# Side-chain swaps in an antibody Fv against a putative endonuclease

The target was a putative endonuclease, possibly a single domain of it.

Target sequence: MYYAYIVASRSHNFYVGVTSDLMKRVWQHKEGIFEGYSKRYKCNRLVWFGAVLDAIAREKQLKGWSRVKKIGLIERQNPVWLDLSEGWGEEMVLPQQR

Starting Fv: VH: QVQLVQSGAEVKKPGSSVKVSCKASGGTFIYQYISWVRQAPGQGLEWMGWILLALDRENYAQKFQGRVIITADESSNTAYMELNSLKSEDTAVYYCAKKTPVNAKIGGETRRVLKSIWGQGTMVTVSS VL: DIVLTQTPLSLPVSLGDQASISCRSSQSLLSSGGNNYLHWYLQKPGQSPKLLIYKASKRGSGVPDRFSGSGSGTDFTLKISRVEAEDLGVYFCSQMFKDYKGTFGAGTKLELK

Modelled complex:
């Protein structure tokens, strides 16, 4: 099963990706181990995802969308921009800092 | 406010199965995994597995692979753990647990944080 | 599975003593991002476990500063600078680092002499 996903910063900078293991990929974004845009802008909040049959085609499609179109996709199911991956980490404790 | 409420104690014979329920109330259900942990009398904690319903994904400890089935039903906000081919050493308290996001005041500011919530436990006794 | 080995299994103390508990992991729990994914729980008699220390050294909210955690990679230590009555119970180390498969140490019972 492949997933297309969007991670965002708190200022709504977006990163679009695809993966066969969404939990691991989100953890990698939160750890900041990818170089480039998502690390630089701290795009580590999972704001949208969906199962896909053709991950490459879906990724190209989403990366080609305007910012307004991506916002529409996110807000259709996640209007308050929650981090959908809250609680997926290996921690069982309340974080103390942001 | 967020609670996990488990089904009642059960007495089982060796070779049978048990299915323990865990109902979540006061919070979101599908985006957080629900874990199952057991504790035999006077013994330590033993992780059994978890389910994350939003991804239709389960994970099991090697010891229980093939004997444990963890499922969930979104409509009832309930997770289940079924343990098959019961033995006397399966006598234990079975817990469900989850992390849930909550708003909390820290230093006078409201922050969104995770709380670890455990069910009350379900005693399963396996005896001949 | 990652095996966590705790020592000692029983730790008799008097109130006011310093206590030290070790947890050794069969594999490194240090991520490439520099975090150690080893956690400590306290289970008081008749209660569910409660999180005490996360990511090796960070105290949970409301956890007194007499508790401290240290260590990296495979070797971790929990210290209590002055044991109080409410600290009695069983301490577990825990991880869910690789493959999202959790394990616990066997526990260390902190009890009065």

All structures and binding effects reported here were computed, and none were measured.

## H:L114E + L:Y54E

H:Leu114, in CDR-H3, packed against target loop residues Glu86 and Gly87 and formed a backbone hydrogen bond with Leu94. (H: and L: mark the heavy and light chains, each numbered sequentially; unprefixed residues belong to the target.) Framework residue L:Tyr54 grazed Val93, Leu94 and Pro95.

The predicted effect of the swaps was weaker binding, so the starting Fv remained the reference. H:Glu114 lay against Glu86 and L:Glu54 against Glu91, the pose shifted, and L:Leu51 left Met92 and Val93. Repulsion from this acidic loop was a plausible cause.

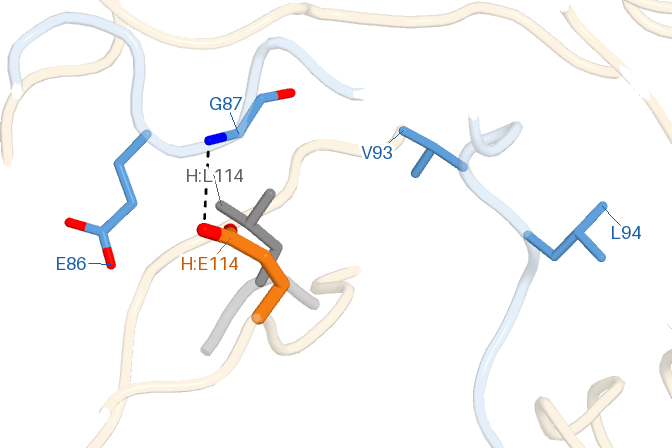
H:L114E beside Glu86, Gly87, Val93 and Leu94, with the old side chain in gray, the new one in orange and target residues in blue. Dashes in these pictures mark polar contacts in a single prediction; some don't hold up in repeat predictions, and the text doesn't count them.

## H:K99Q + L:M96E

H:Lys99, in CDR-H3, packed against Glu91 and Met92 and hydrogen-bonded to the Glu91 backbone. L:Met96, in CDR-L3, rested on Glu90.

The pair was predicted to reduce affinity sharply and was dropped. No reliable pose emerged. Removing a positive charge and adding a negative one beside Glu90 and Glu91 may both have hurt.

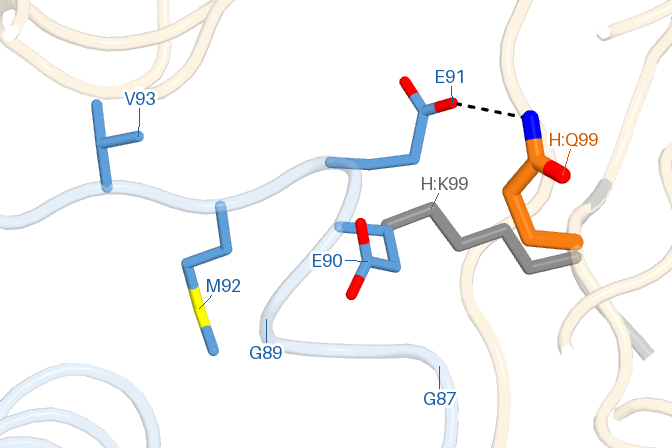
H:K99Q with Gly87 and the stretch from Gly89 to Val93.

## L:S32G

L:Ser32, in CDR-L1, made only slight contact with Ile33.

The design was a comparable predicted hit to the reference and was not adopted. The glycine brushed Glu31, H:Tyr33 gained a hydrogen bond to the Gly87 backbone, and L:Tyr100 reached Gly89. The serine side chain apparently contributed little.

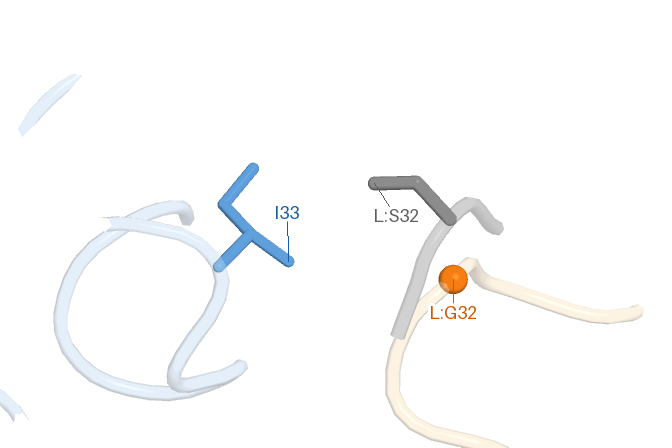
L:S32G beside Ile33.

## H:K115V + L:R59Q

Neither H:Lys115 in CDR-H3 nor L:Arg59 in CDR-L2 had a persistent target contact.

Carrying these swaps, the Fv was expected to bind about as well as the reference, which was retained. H:Val115 grazed Gln96, while L:Gln59 stayed clear. A shift in pose brought L:Tyr100 onto Gly89 but cost some packing on Glu86, Gly87 and Met92. Both charges seemed dispensable.

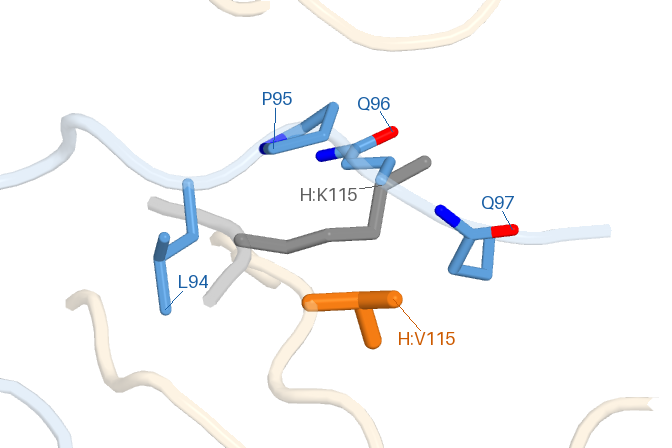
H:K115V with Leu94, Pro95, Gln96 and Gln97.

## L:G33S + L:Y100F

L:Gly33, in CDR-L1, lightly touched Glu31 and Ile33. L:Tyr100, in CDR-L3, packed against helix residues Met23 and Lys24 and hydrogen-bonded to their backbone.

The expected effect was stronger binding, and this design became the reference. L:Ser33 packed against Glu31 and hydrogen-bonded to it. L:Phe100 gave up the backbone bonds but kept its packing and added Gly89, while the pose shifted and L:Leu51 left Val93. The new hydroxyl donor may have suited the Glu31 carboxylate, although neither swap was tested alone.

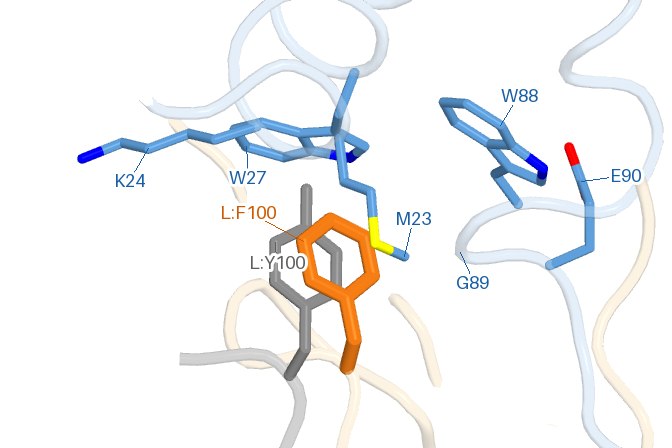
L:Y100F with Met23, Lys24, Trp27, Trp88, Gly89 and Glu90.

## H:W50T

H:Trp50, in CDR-H2, packed against Met23.

In the modelled complex, this was a strongly affinity-reducing change, and it was rejected. The Fv had no dependable placement on the target. Threonine was probably too small to replace the broad indole surface against the methionine, or to support the neighboring binder loops.

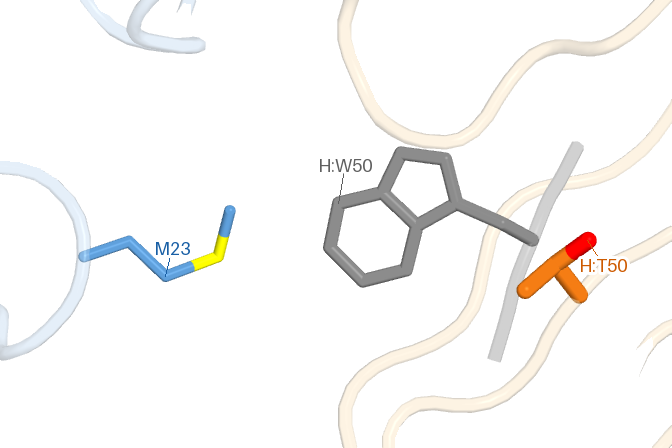
H:W50T beside Met23.

## H:Y33D + H:P101V

In the reference, H:Tyr33 of CDR-H1 packed against Met23 and Trp88 and hydrogen-bonded to the Gly89 backbone. H:Pro101, in CDR-H3, lay against Glu86.

The design was a weaker predicted hit and was set aside. H:Asp33 contacted Gly87 and Trp88 but lost Met23 and the hydrogen bond, while H:Val101 touched Glu86 and Val93. The shifted pose added contacts from Glu90 to Val93, but H:Arg112 and H:Leu114 no longer packed on Glu86. Placing a carboxylate against Trp88 may have been costly.

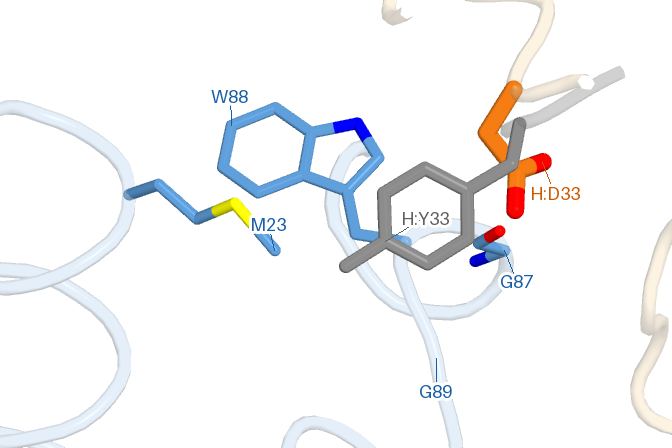
H:Y33D with Met23, Gly87, Trp88 and Gly89.

## H:Y33P + H:L52Y

H:Tyr33 and the CDR-H2 residue H:Leu52 both packed against Met23 and Trp88, and the tyrosine also bonded to the Gly89 backbone.

With these swaps, the Fv was predicted to be a far weaker binder, so the reference stood. Its pose could not be established. Proline may have distorted the backbone, or the bulkier residue at H:52 may have crowded this nonpolar patch.

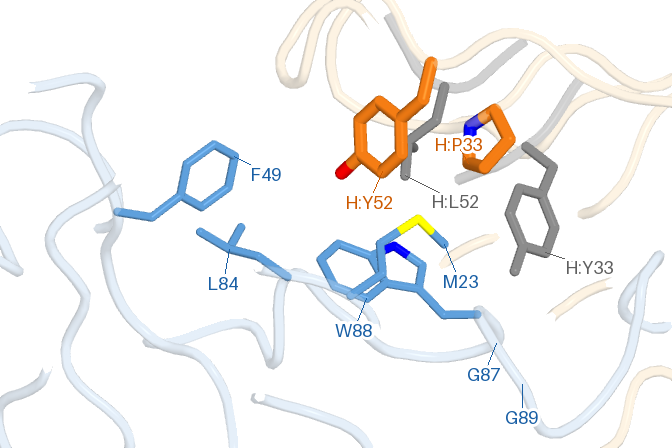
H:Y33P + H:L52Y with Met23, Phe49, Leu84, Gly87, Trp88 and Gly89.

## H:Y33L

This swap replaced only H:Tyr33, with its packing on Met23 and Trp88 and its hydrogen bond to Gly89.

Binding was predicted to strengthen, and the design became the reference. H:Leu33 packed against Trp88 alone, so the contacts did not explain the gain. A compact nonpolar side chain may have fitted the indole better, consistent with the poorer showing of the aspartate design.

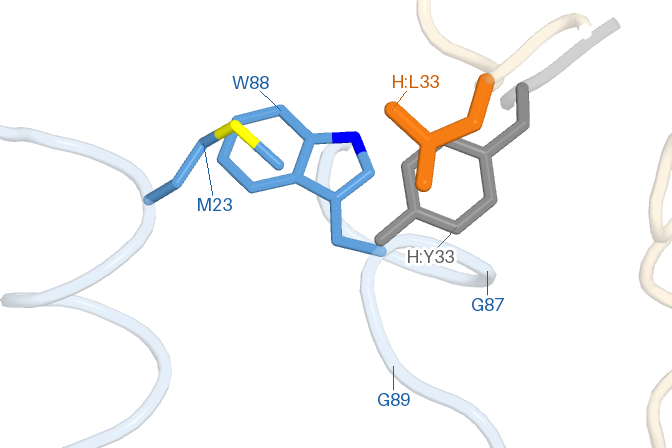
H:Y33L with Met23, Gly87, Trp88 and Gly89.

## H:K115R + L:K55Q

H:Lys115 had no lasting target contact, whereas L:Lys55, in CDR-L2, lay against Glu91.

The pair was computed to be affinity-neutral and was not carried forward. H:Arg115 also stayed clear, L:Gln55 just reached Glu90, and L:Lys98 gained packing on Trp27. The Glu91 contact was apparently minor, or its loss was offset.

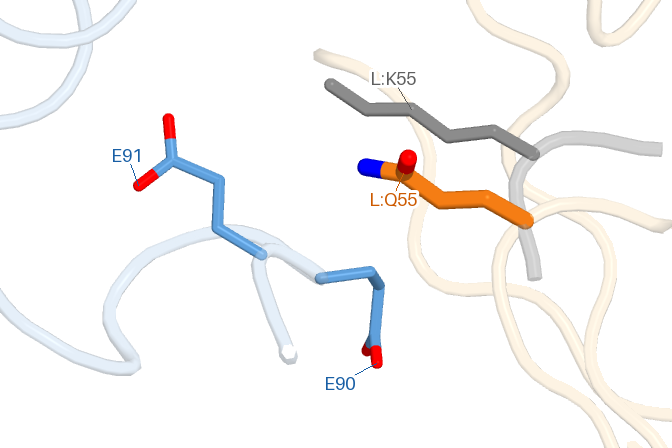
L:K55Q beside Glu90 and Glu91.

## L:Y37Q + L:F100Y

L:Tyr37, in CDR-L1, both packed against and hydrogen-bonded to helix residues Trp27 and Glu31. L:Phe100 rested on Met23 and Lys24.

This design was a weaker modelled hit than the reference and was discarded. L:Gln37 only skimmed Gly89 and Glu90, and L:Tyr100 packed on Met23 and Gly89. As the pose shifted, L:Ser32 replaced L:Ser31 in bonding to Glu31, and H:Lys99 lost a salt bridge it had formed with Glu90. Losing the tyrosine's hold on the helix was a plausible cause, though the reversion at L:100 may have contributed.

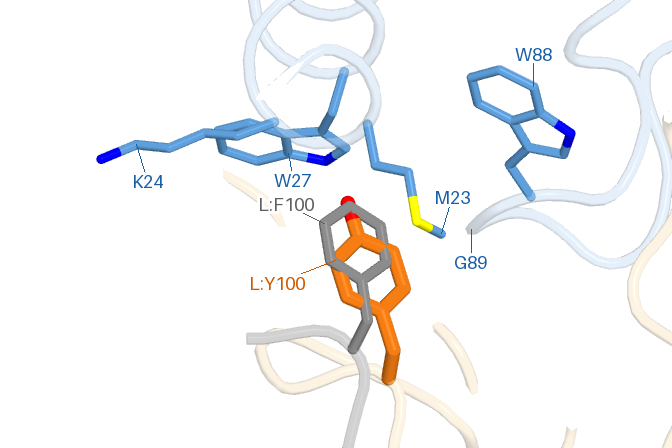
L:F100Y with Met23, Lys24, Trp27, Trp88 and Gly89.

## H:R57P + L:Y37S

H:Arg57, in CDR-H2, formed a salt bridge with Asp21 and packed against Met23. L:Tyr37 engaged Trp27 and Glu31.

Carrying both swaps, the Fv was expected to bind much more weakly, and the reference was kept. H:Pro57 made no stable contact, and L:Ser37 merely brushed Glu90. L:Ser32 gained hydrogen bonds to Glu31, but L:Asn35 lost its own, and L:Phe100 left Lys24. Removing the salt bridge and the aromatic ring together likely loosened both ends of the helix contact.

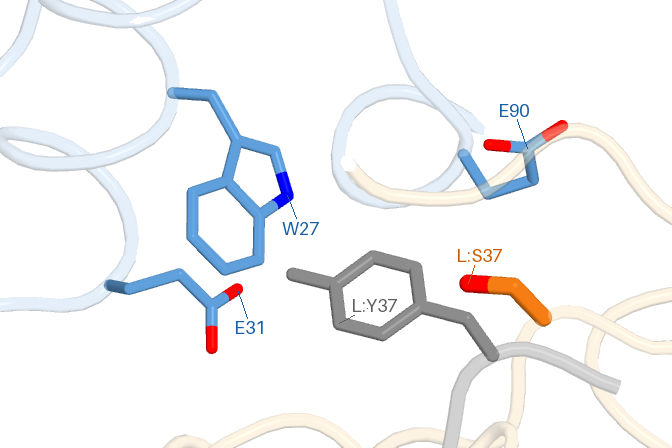
L:Y37S with Trp27, Glu31 and Glu90.

## H:L33D + H:L52A

H:Leu33 packed against Trp88, and H:Leu52 against both Trp88 and Met23.

The computed effect was much weaker binding, and the pair was rejected. No credible pose was obtained. Adding a charge while shortening the neighboring leucine presumably stripped nonpolar cover from Trp88.

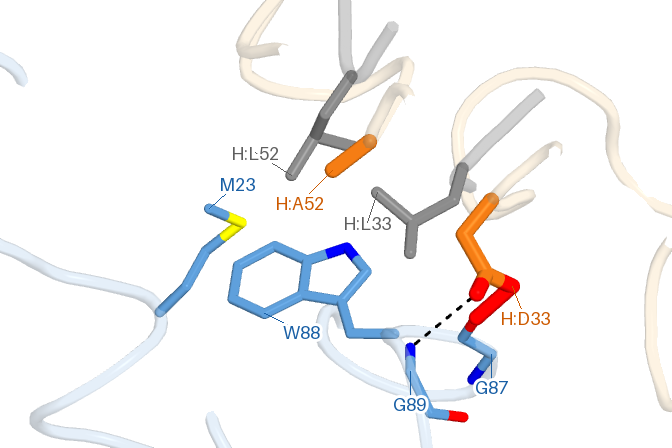
H:L33D + H:L52A with Met23, Gly87, Trp88 and Gly89.

## H:P101G + L:K98Q

H:Pro101 packed against Glu86, while L:Lys98, in CDR-L3, had no consistent contact.

The pair was predicted to enhance affinity, and this design became the reference. H:Gly101 only grazed Glu86, but L:Gln98 packed on Trp27, H:Ala54 reached Phe49, and H:Leu114 gained Glu91. Glycine may have let CDR-H3 settle, or the neutral glutamine may have suited Trp27; their contributions were not separated.

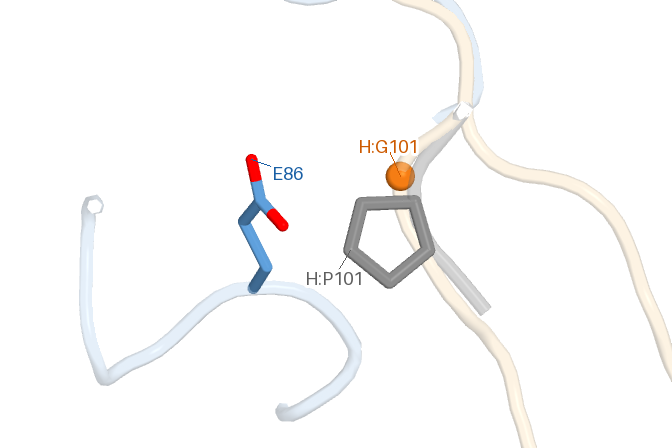
H:P101G beside Glu86.

## H:Y31H + L:S33Y

H:Tyr31, in CDR-H1, packed against Phe49 and Leu84 and formed a backbone hydrogen bond to Trp88. L:Ser33 packed against and hydrogen-bonded to Glu31.

The design was a weaker predicted hit and was not kept. H:His31 preserved the tyrosine's contacts, whereas L:Tyr33 left Glu31 for Ile33, and L:Asn35 gained packing on Glu31. The lost hydrogen bond may have mattered, as may the more polar ring against Phe49 and Leu84.

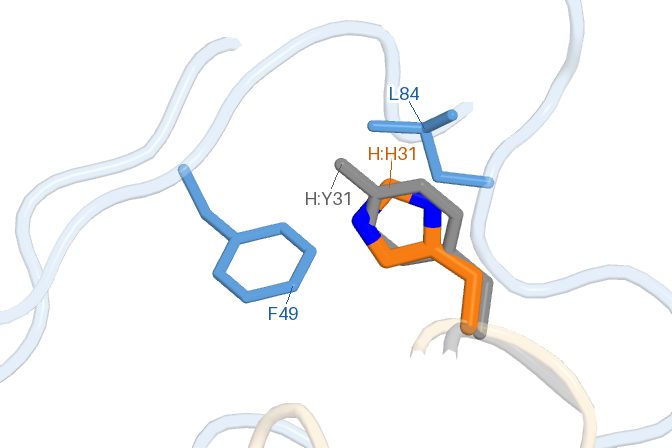
H:Y31H beside Phe49 and Leu84.

## Final design and target preferences

The best design carried H:Y33L + H:P101G + L:G33S + L:K98Q + L:Y100F. It was predicted to bind far better than the starting Fv, and its interface was modelled with confidence.

Final Fv: VH: QVQLVQSGAEVKKPGSSVKVSCKASGGTFIYQLISWVRQAPGQGLEWMGWILLALDRENYAQKFQGRVIITADESSNTAYMELNSLKSEDTAVYYCAKKTGVNAKIGGETRRVLKSIWGQGTMVTVSS VL: DIVLTQTPLSLPVSLGDQASISCRSSQSLLSSSGNNYLHWYLQKPGQSPKLLIYKASKRGSGVPDRFSGSGSGTDFTLKISRVEAEDLGVYFCSQMFQDFKGTFGAGTKLELK

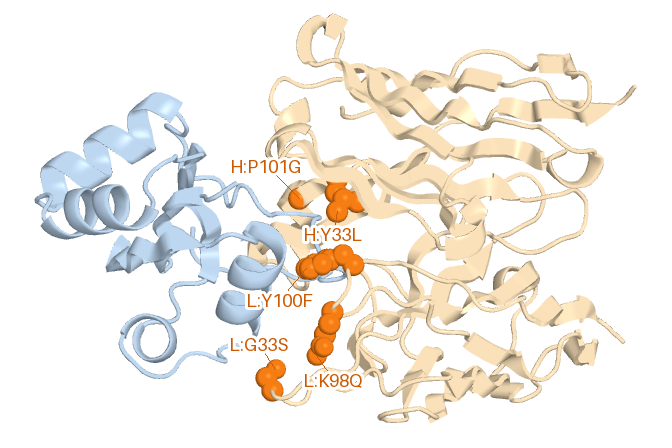
The final complex, with the target in pale blue, the binder in pale orange and side chains that differ from the start as orange spheres.

The predictions favored nonpolar cover for Met23, Phe49, Leu84 and Trp88, supplied by H:Tyr31, H:Trp50 and leucines at H:33, H:52 and H:55, although H:55 was never varied. Along the helix, they favored aromatic rings at L:37 and L:100, glutamine beside Trp27 at L:98, and small hydrogen-bond donors to Glu31 at L:31, L:33 and L:35.

The target's acidic residues were paired with basic side chains: Asp21 with H:Arg57, Glu86 with H:Arg112, Glu90 with H:Lys99, and Glu91 with the apparently replaceable L:Lys55. Glycine was accepted at H:101, while L:32, L:59 and H:115 tolerated the swaps tried.

The predictions argued against shrinking H:Trp50. With less certainty, because these swaps came in pairs, they also disfavored acidic residues facing the loop from Glu86 to Glu91, proline at H:33 or H:57, resizing H:Leu52, enlarging L:Ser33 and removing the L:Tyr37 ring.